# Mutating a minibinder against a DUF2147 protein

The target was a DUF2147 domain-containing protein from Betaproteobacteria.

Target sequence: MTLLSLHHRSGRAFAAVLLFATAFTAQAQPSSAAADPRGRWITANGNLEVEVAPCGAALCGTVTKVLGNRSMAPGGGDMQAADKRPALGMTLLKDFAPVDATADPARPPTEWAGEIYNRENGKTYRCNMSVSTAGNAAGELLLHAYVGLPLFGKTQRWVRVASND

Starting binder sequence: QSAEELERERQELLKLLRRELKEAPKQGFSPEFIRKAAKILDMAEKGADVADLIEELDELFDLAESPLEEAMAYGIMQLVRVAAQLEIMQ

Backbone model:
């Protein structure tokens, strides 16, 4: 009459194993949160903080803080921007739509295409955007801007704003 | 790569390509290819918009018929790549 009690103990042990499996598999991908292009970023030259957020079905980037006005030219000094408007509130990243979207919600987009505005020369470029965690666990925003074909371009790296900054 | 390093690379490419272009008639390059290549070098030296350089470069590749003409067109493409990086960086 003890075989039924052994089956109940096995059932309880099996139920405990199921609880660990769900927690383990659901939380194994911290890099997907770090790979999200949304959030606040410091531009490659260090001058601006930009917030990337939804704009309709796309992503846009808007200047939320001005940190400096340094020129990247040899010798440094102040930037002589062609666009004299205040940088605060400018849209620098416009209409970045996913290029690899699928119907599968388990496969979020990893690359976006849109436009980047350069306030120094007043020009707008086609641009591909992605996030890399290879050199920084918090993520770097990769922006490859180009003229015509991507071969005629340059990649900028923007650094994610730390939460306690 | 700094803007100063890119500008130095641009100047070195211009110097090299102009030297090679001087020898191009002896190497059997077509006169039409030579004229287009010279135009692109002049435009790049004068700081023409990269979109205009790319348009002329596309036409240069259409004119290239020999392996040597293709090699020079590839060299001019590297000049346009450097020009694009300088334009975008600023």
């Amino acid at each position: 009459m003890t075989l039924l009690s052994l089956h109940h103990r096995s059932g309880r042990a099996f139920a405990a194993v199921l609880l660990f499996a769900t927690a383990f598999t659901a939380q194994a991908q911290p890099s997907s949160a770090a790979a999200d292009p949304r959030g606040r970023w410091i531009t490659a030259n260090g001058n601006l903080e930009v917030e990337v957020a939804p704009c309709g079905a796309a992503l846009c980037g808007t200047v939320t803080k001005v940190l400096g006005n340094r020129s990247m030219a040899p010798g440094g000094g102040d930037m002589q921007a062609a666009d004299k408007r205040p940088a605060l509130g400018m849209t620098l990243l416009k209409d970045f739509a996913p290029v690899d979207a699928t119907a599968d919600p388990a496969r979020p987009p990893t690359e976006w295409a849109g436009e980047i505005y350069n306030r120094e020369n007043g020009k707008t470029y086609r641009c591909n955007m992605s996030v890399s965690t290879a050199g920084n666990a918090a993520g770097e925003l990769l922006l490859h801007a180009y003229v015509g074909l991507p071969l005629f371009g340059k990649t900028q790296r923007w650094v994610r704003v730390a939460s306690n900054d | 790569q700094s803007a100063e390093e890119l500008e130095r690379e641009r100047q070195e490419l211009l110097k090299l390509l102009r030297r090679e272009l001087k020898e191009a008639p002896k190497q059997g390059f077509s006169p039409e290819f030579i004229r287009k290549a010279a135009k692109i070098l002049d435009m790049a030296e004068k700081g023409a918009d990269v979109a205009d350089l790319i348009e002329e470069l596309d036409e240069l590749f259409d004119l290239a018929e020999s392996p040597l003409e293709e090699a020079m067109a590839y060299g001019i493409m590297q000049l346009v790549r450097v020009a694009a990086q300088l334009e975008i960086m600023q």

All structures and effects on binding described here were computed, not measured.

## 1. Q85S and E87D

The first variant shortened two side chains in binder helix 4. Gln85 had rested against target Lys154, while Glu87 had formed a salt bridge with target Lys123 and hydrogen bonds with Asn121 and Tyr125. Together, Q85S and E87D were predicted to diminish binding, so the starting design remained the current lead. Asp87 kept those partners, and binder Ser85 and Arg81 gained hydrogen bonds to the target backbone at Gly153 and Leu151, respectively. These contacts did not explain the decline, and neither mutation could be singled out.

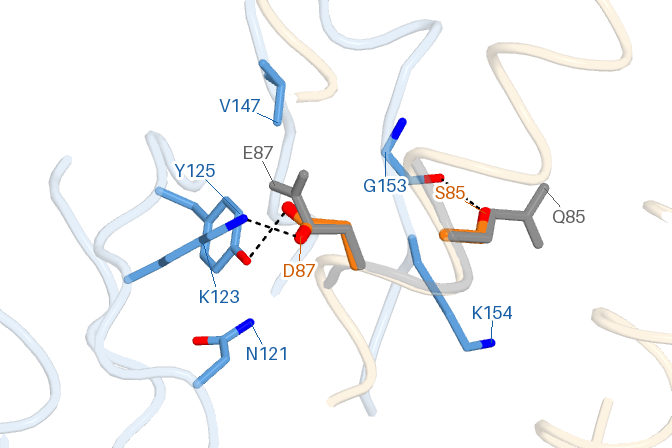
Q85S and E87D, with old side chains in gray, new ones in orange, and target residues including Lys123, Tyr125, Gly153 and Lys154 in blue. The close-ups each come from a single predicted structure, whose polar contacts are dashed; the discussion ignores those that don't recur across predictions.

## 2. A3R

Ala3, in binder helix 1, lay against Pro74 in a target loop. With A3R, the design scored below the current lead, and the mutation was dropped. The arginine found no stable partner, so a small nonpolar contact had probably been lost with nothing to replace it.

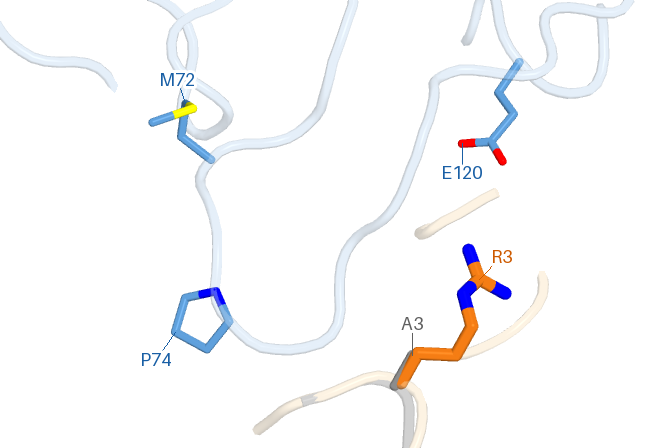
A3R beside target Met72, Pro74 and Glu120.

## 3. E4D and Q90L

This variant altered both ends of the binder. Glu4 in helix 1 had grazed target Pro74, and the terminal Gln90 had made a backbone hydrogen bond to target Asn118. The modelled interface improved, and both mutations were carried forward. Asp4 hydrogen-bonded to the backbone of target Gly75, Leu90 brushed target Met72 and Asn118, and binder Glu87 settled against target Tyr125. Either mutation, or both, could have been responsible.

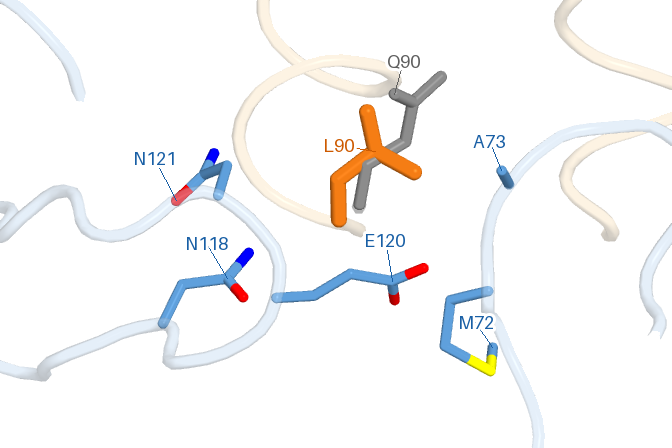
Q90L with target Met72, Asn118 and their neighbors.

## 4. M89G

M89G removed a side chain in the binder's terminal loop that had leaned on target Met72 and Lys154. It was predicted to boost binding and joined the current lead. Gly89 made a backbone hydrogen bond to Lys154. Glycine's small size and flexibility probably let the main chain approach this target strand, outweighing the lost packing.

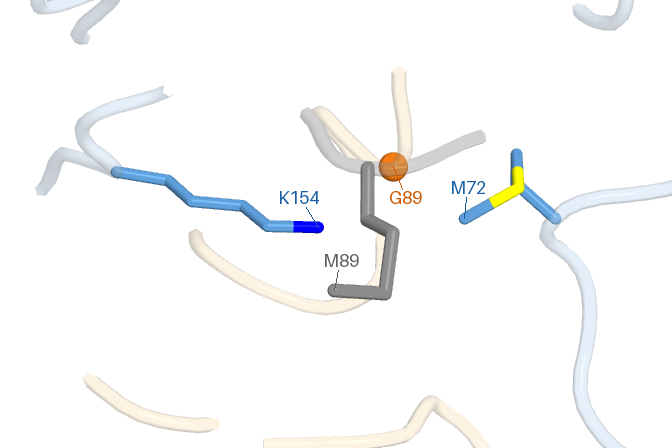
M89G near target Met72 and Lys154.

## 5. A51V

Ala51, in binder helix 3, made only glancing contact with target Val147. A51V was predicted to be tolerated, with no clear gain, and was not kept. Valine still only skimmed Val147, suggesting that this position was too peripheral for the added bulk to matter.

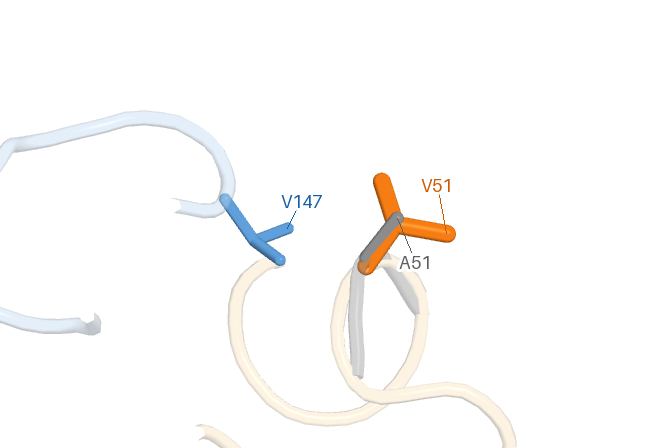
A51V and target Val147.

## 6. R81Y

Arg81 in binder helix 4 lay across Leu151 and Phe152 of a hydrophobic target loop. R81Y was computed to be unfavorable, so arginine stayed. Tyrosine still touched Leu151 but lost Phe152. Arginine's long, flexible aliphatic stem may have followed this surface better than a rigid ring could.

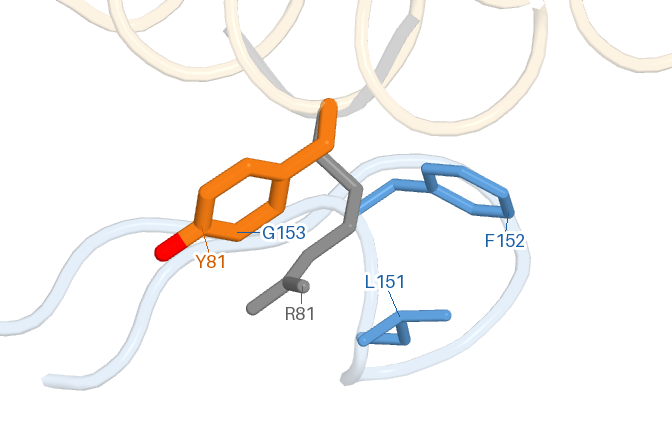
R81Y alongside target Leu151, Phe152 and Gly153.

## 7. V50Y

V50Y placed an aromatic ring in binder helix 3, where valine had nestled against target Val147. The modelled interface deteriorated sharply, and the variant was set aside. Tyr50 still met Val147, but the neighboring salt bridge from binder Asp49 to target Lys123 disappeared. Accommodating the larger ring probably shifted this part of the binder.

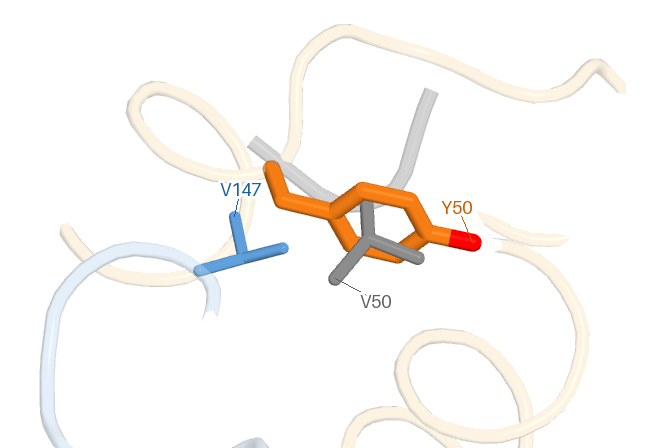
V50Y next to target Val147.

## 8. V50T and Q85F

Here binder Val50, against target Val147, became threonine, and binder Gln85, against target Lys154, became phenylalanine. The pair scored below the current lead and was discarded. Thr50 retained the Val147 contact, whereas Phe85 lay on target Gly153 instead of Lys154. A hydroxyl at a nonpolar contact and the departure from Lys154 were both plausible costs, which this variant could not separate.

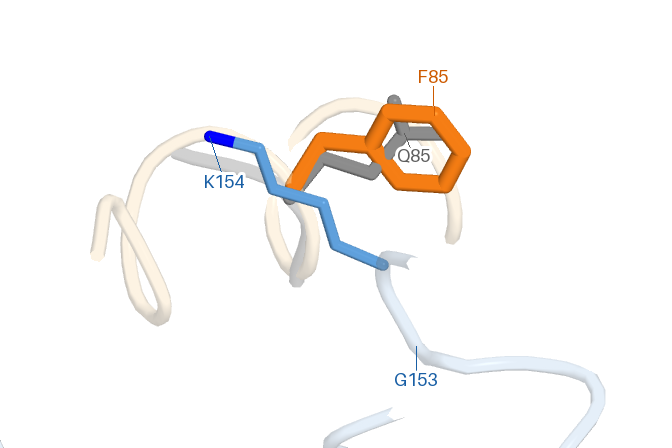
Q85F with target Gly153 and Lys154.

## 9. E87D

E87D now appeared alone, shortening the binder acid that engaged target Asn121, Lys123 and Tyr125. It was computed to be roughly neutral, and glutamate was retained. Asp87 preserved these contacts and added a backbone hydrogen bond to Tyr125. Binder Gln85 gained one to the backbone of target Gly153, but binder Asp49 lost its salt bridge to Lys123, so the changes may have cancelled out. This cast suspicion on Q85S in the first variant, although the surrounding sequence had since changed.

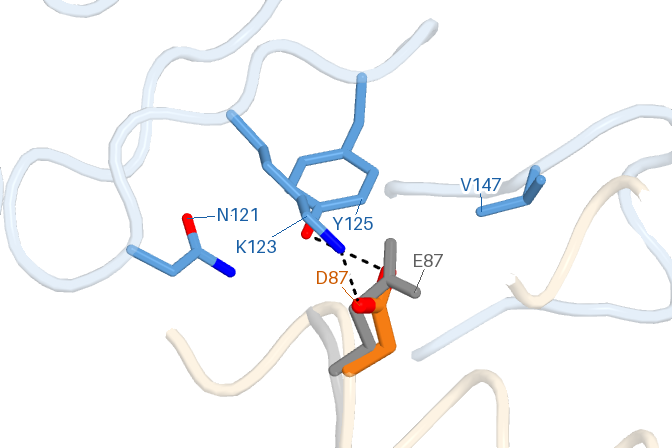
E87D among target Asn121, Lys123, Tyr125 and Val147.

## 10. D4F

Binder Asp4 had been hydrogen-bonded to the backbone of target Gly75. D4F scored about level with the current lead and was not adopted. Phenylalanine gave up that bond and only grazed target Pro74, while binder Leu86 lost its contact with the same proline. The Asp4 hydrogen bond therefore seemed dispensable.

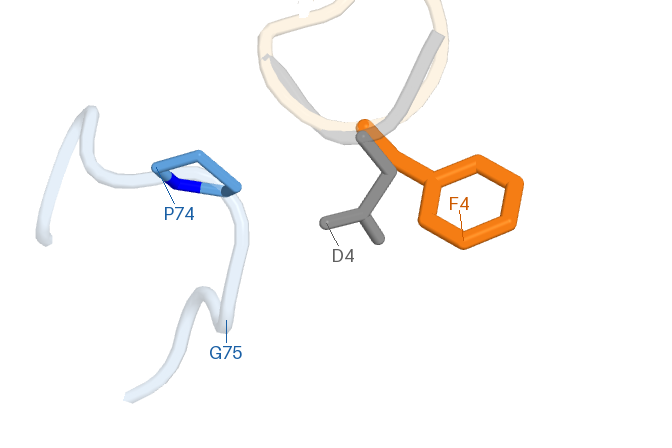
D4F beside target Pro74 and Gly75.

## 11. G89R

G89R put a long side chain back into the binder's tail, where the glycine backbone had bonded to target Lys154. The mutation was predicted to be damaging and was left behind. Arg89 reached target Met72 and Ala73 and made a backbone hydrogen bond to Asn118, but the Lys154 bond vanished, as did the one from binder Ile88 to Asn118. The new contacts apparently did not repay this disruption.

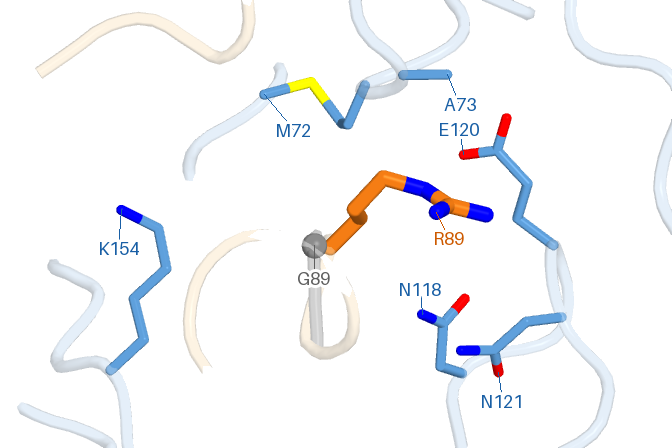
G89R with target residues including Met72, Ala73, Asn118 and Lys154.

## 12. I88D

Ile88, at the end of binder helix 4, sat among target Tyr125, Ala145, Tyr146 and Gly153, with a backbone hydrogen bond to Asn118. I88D was predicted to diminish binding severely, and isoleucine stayed. The variant could not be placed reliably on the target, leaving its contacts unknown. Most likely, this largely nonpolar pocket could not compensate for stripping water from a carboxylate.

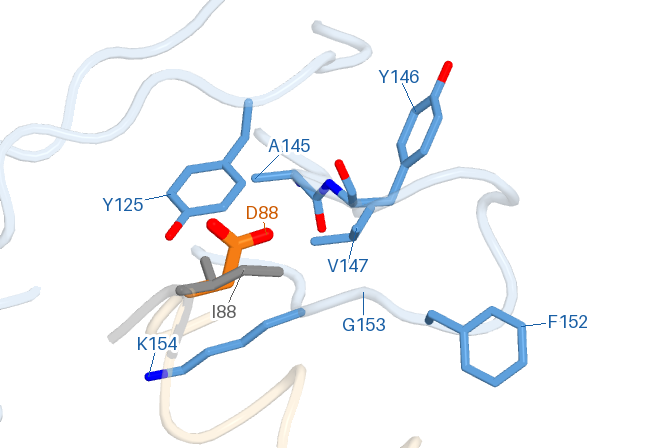
I88D laid onto the earlier design's pose, with target residues including Tyr125, Ala145, Tyr146 and Gly153.

## 13. G89Y

With G89Y, tyrosine replaced the binder glycine whose backbone bonded to target Lys154. This variant scored far below the current lead, which stood unchanged. The ring lay against target Met72 and Lys154, but the hydrogen bond was gone. Methionine, arginine and tyrosine had all lacked that bond and all trailed glycine, suggesting that a close backbone approach mattered more here than side-chain packing.

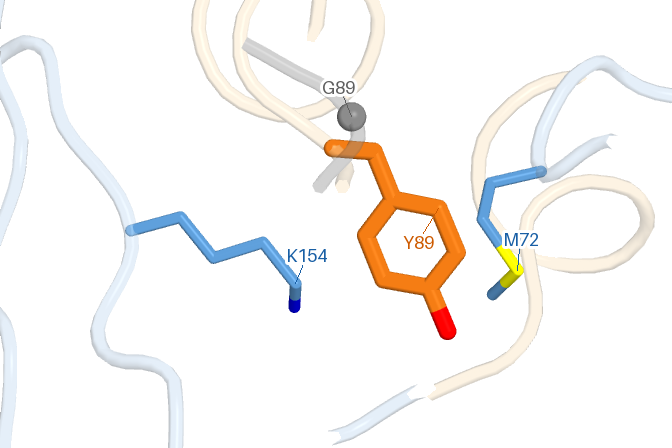
G89Y near target Met72 and Lys154.

## 14. G75D

The binder's own Gly75, in helix 4, had no persistent contact with the target. G75D was predicted to be advantageous and became part of the current lead. Asp75 made no lasting contact either, so the interface offered no direct explanation. Replacing a flexible glycine may have steadied the helix, or the added charge may have acted at a distance.

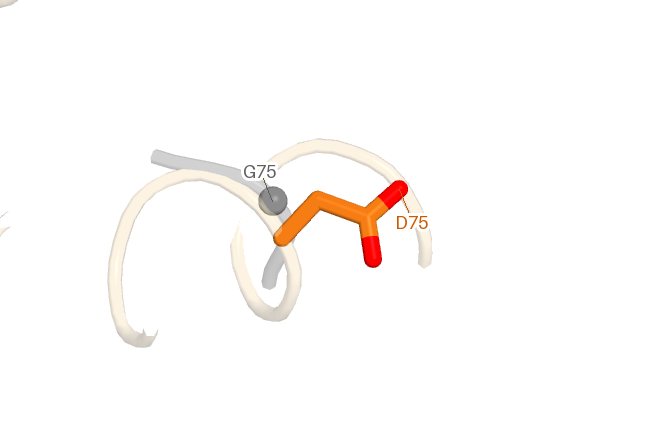
G75D in the binder, with no target residue close enough to be drawn.

## 15. L90K

By this point, the binder's terminal Leu90 rested on Ile116 and Asn118 in a target strand. The modelled interface deteriorated with L90K, and leucine was kept. Lys90 made a backbone hydrogen bond to Asn118 and touched target Glu120, but left Ile116. Hydrogen bonds from binder Arg81 to target Leu151 and from binder Gly89 to target Lys154 were also lost. Leucine's nonpolar contact had probably helped hold the tail in place.

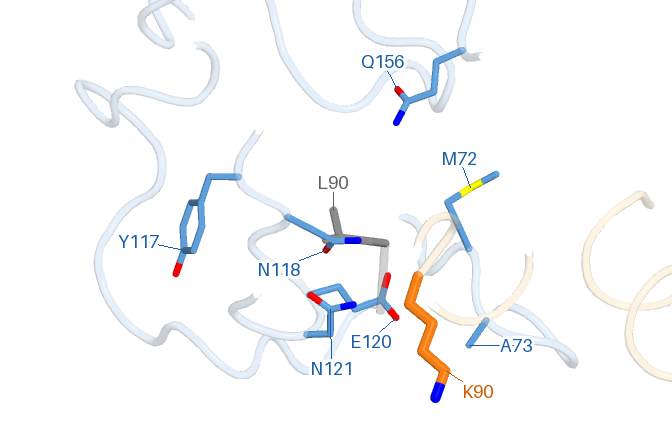
L90K with target Asn118, Glu120 and surrounding residues.

## What the target wants from a binder

The best design carried E4D, G75D, M89G and Q90L. It scored far above the starting design, and its interface was predicted with confidence.

Final binder sequence: QSADELERERQELLKLLRRELKEAPKQGFSPEFIRKAAKILDMAEKGADVADLIEELDELFDLAESPLEEAMAYDIMQLVRVAAQLEIGL

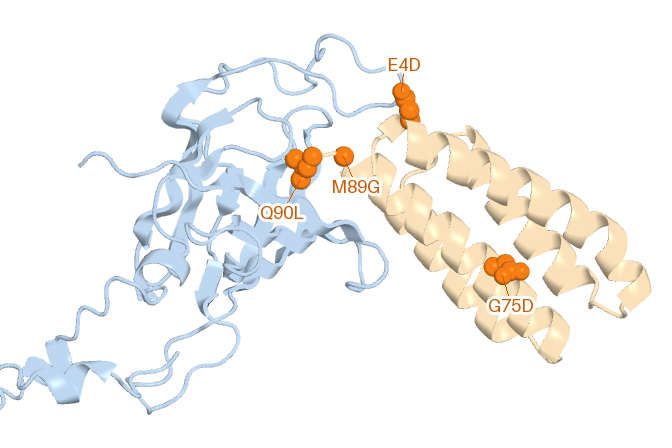
The final complex, with the target in pale blue, the binder in pale orange, and side chains that differ from the start as orange spheres.

The predictions favored a hydrophobic center, with binder Ile88 in the pocket beside target Tyr125 and a compact Val50 against target Val147. Binder Ile54, Leu57, Met77, Val80, Ala84 and Arg81 surrounded target Phe152, although of these only position 81 was varied. Nearby, binder Asp49 and an acid at 87, either glutamate or aspartate, could pair with target Lys123.

Elsewhere on the binder, the models preferred glycine at 89 for its backbone approach, leucine over lysine at 90, alanine over arginine at 3, and aspartate over glycine at 75. Positions 4 and 51 tolerated phenylalanine and valine, respectively. The predictions argued most strongly against aspartate at 88 and tyrosine at 50 or 89, and also against tyrosine at 81 and arginine at 89.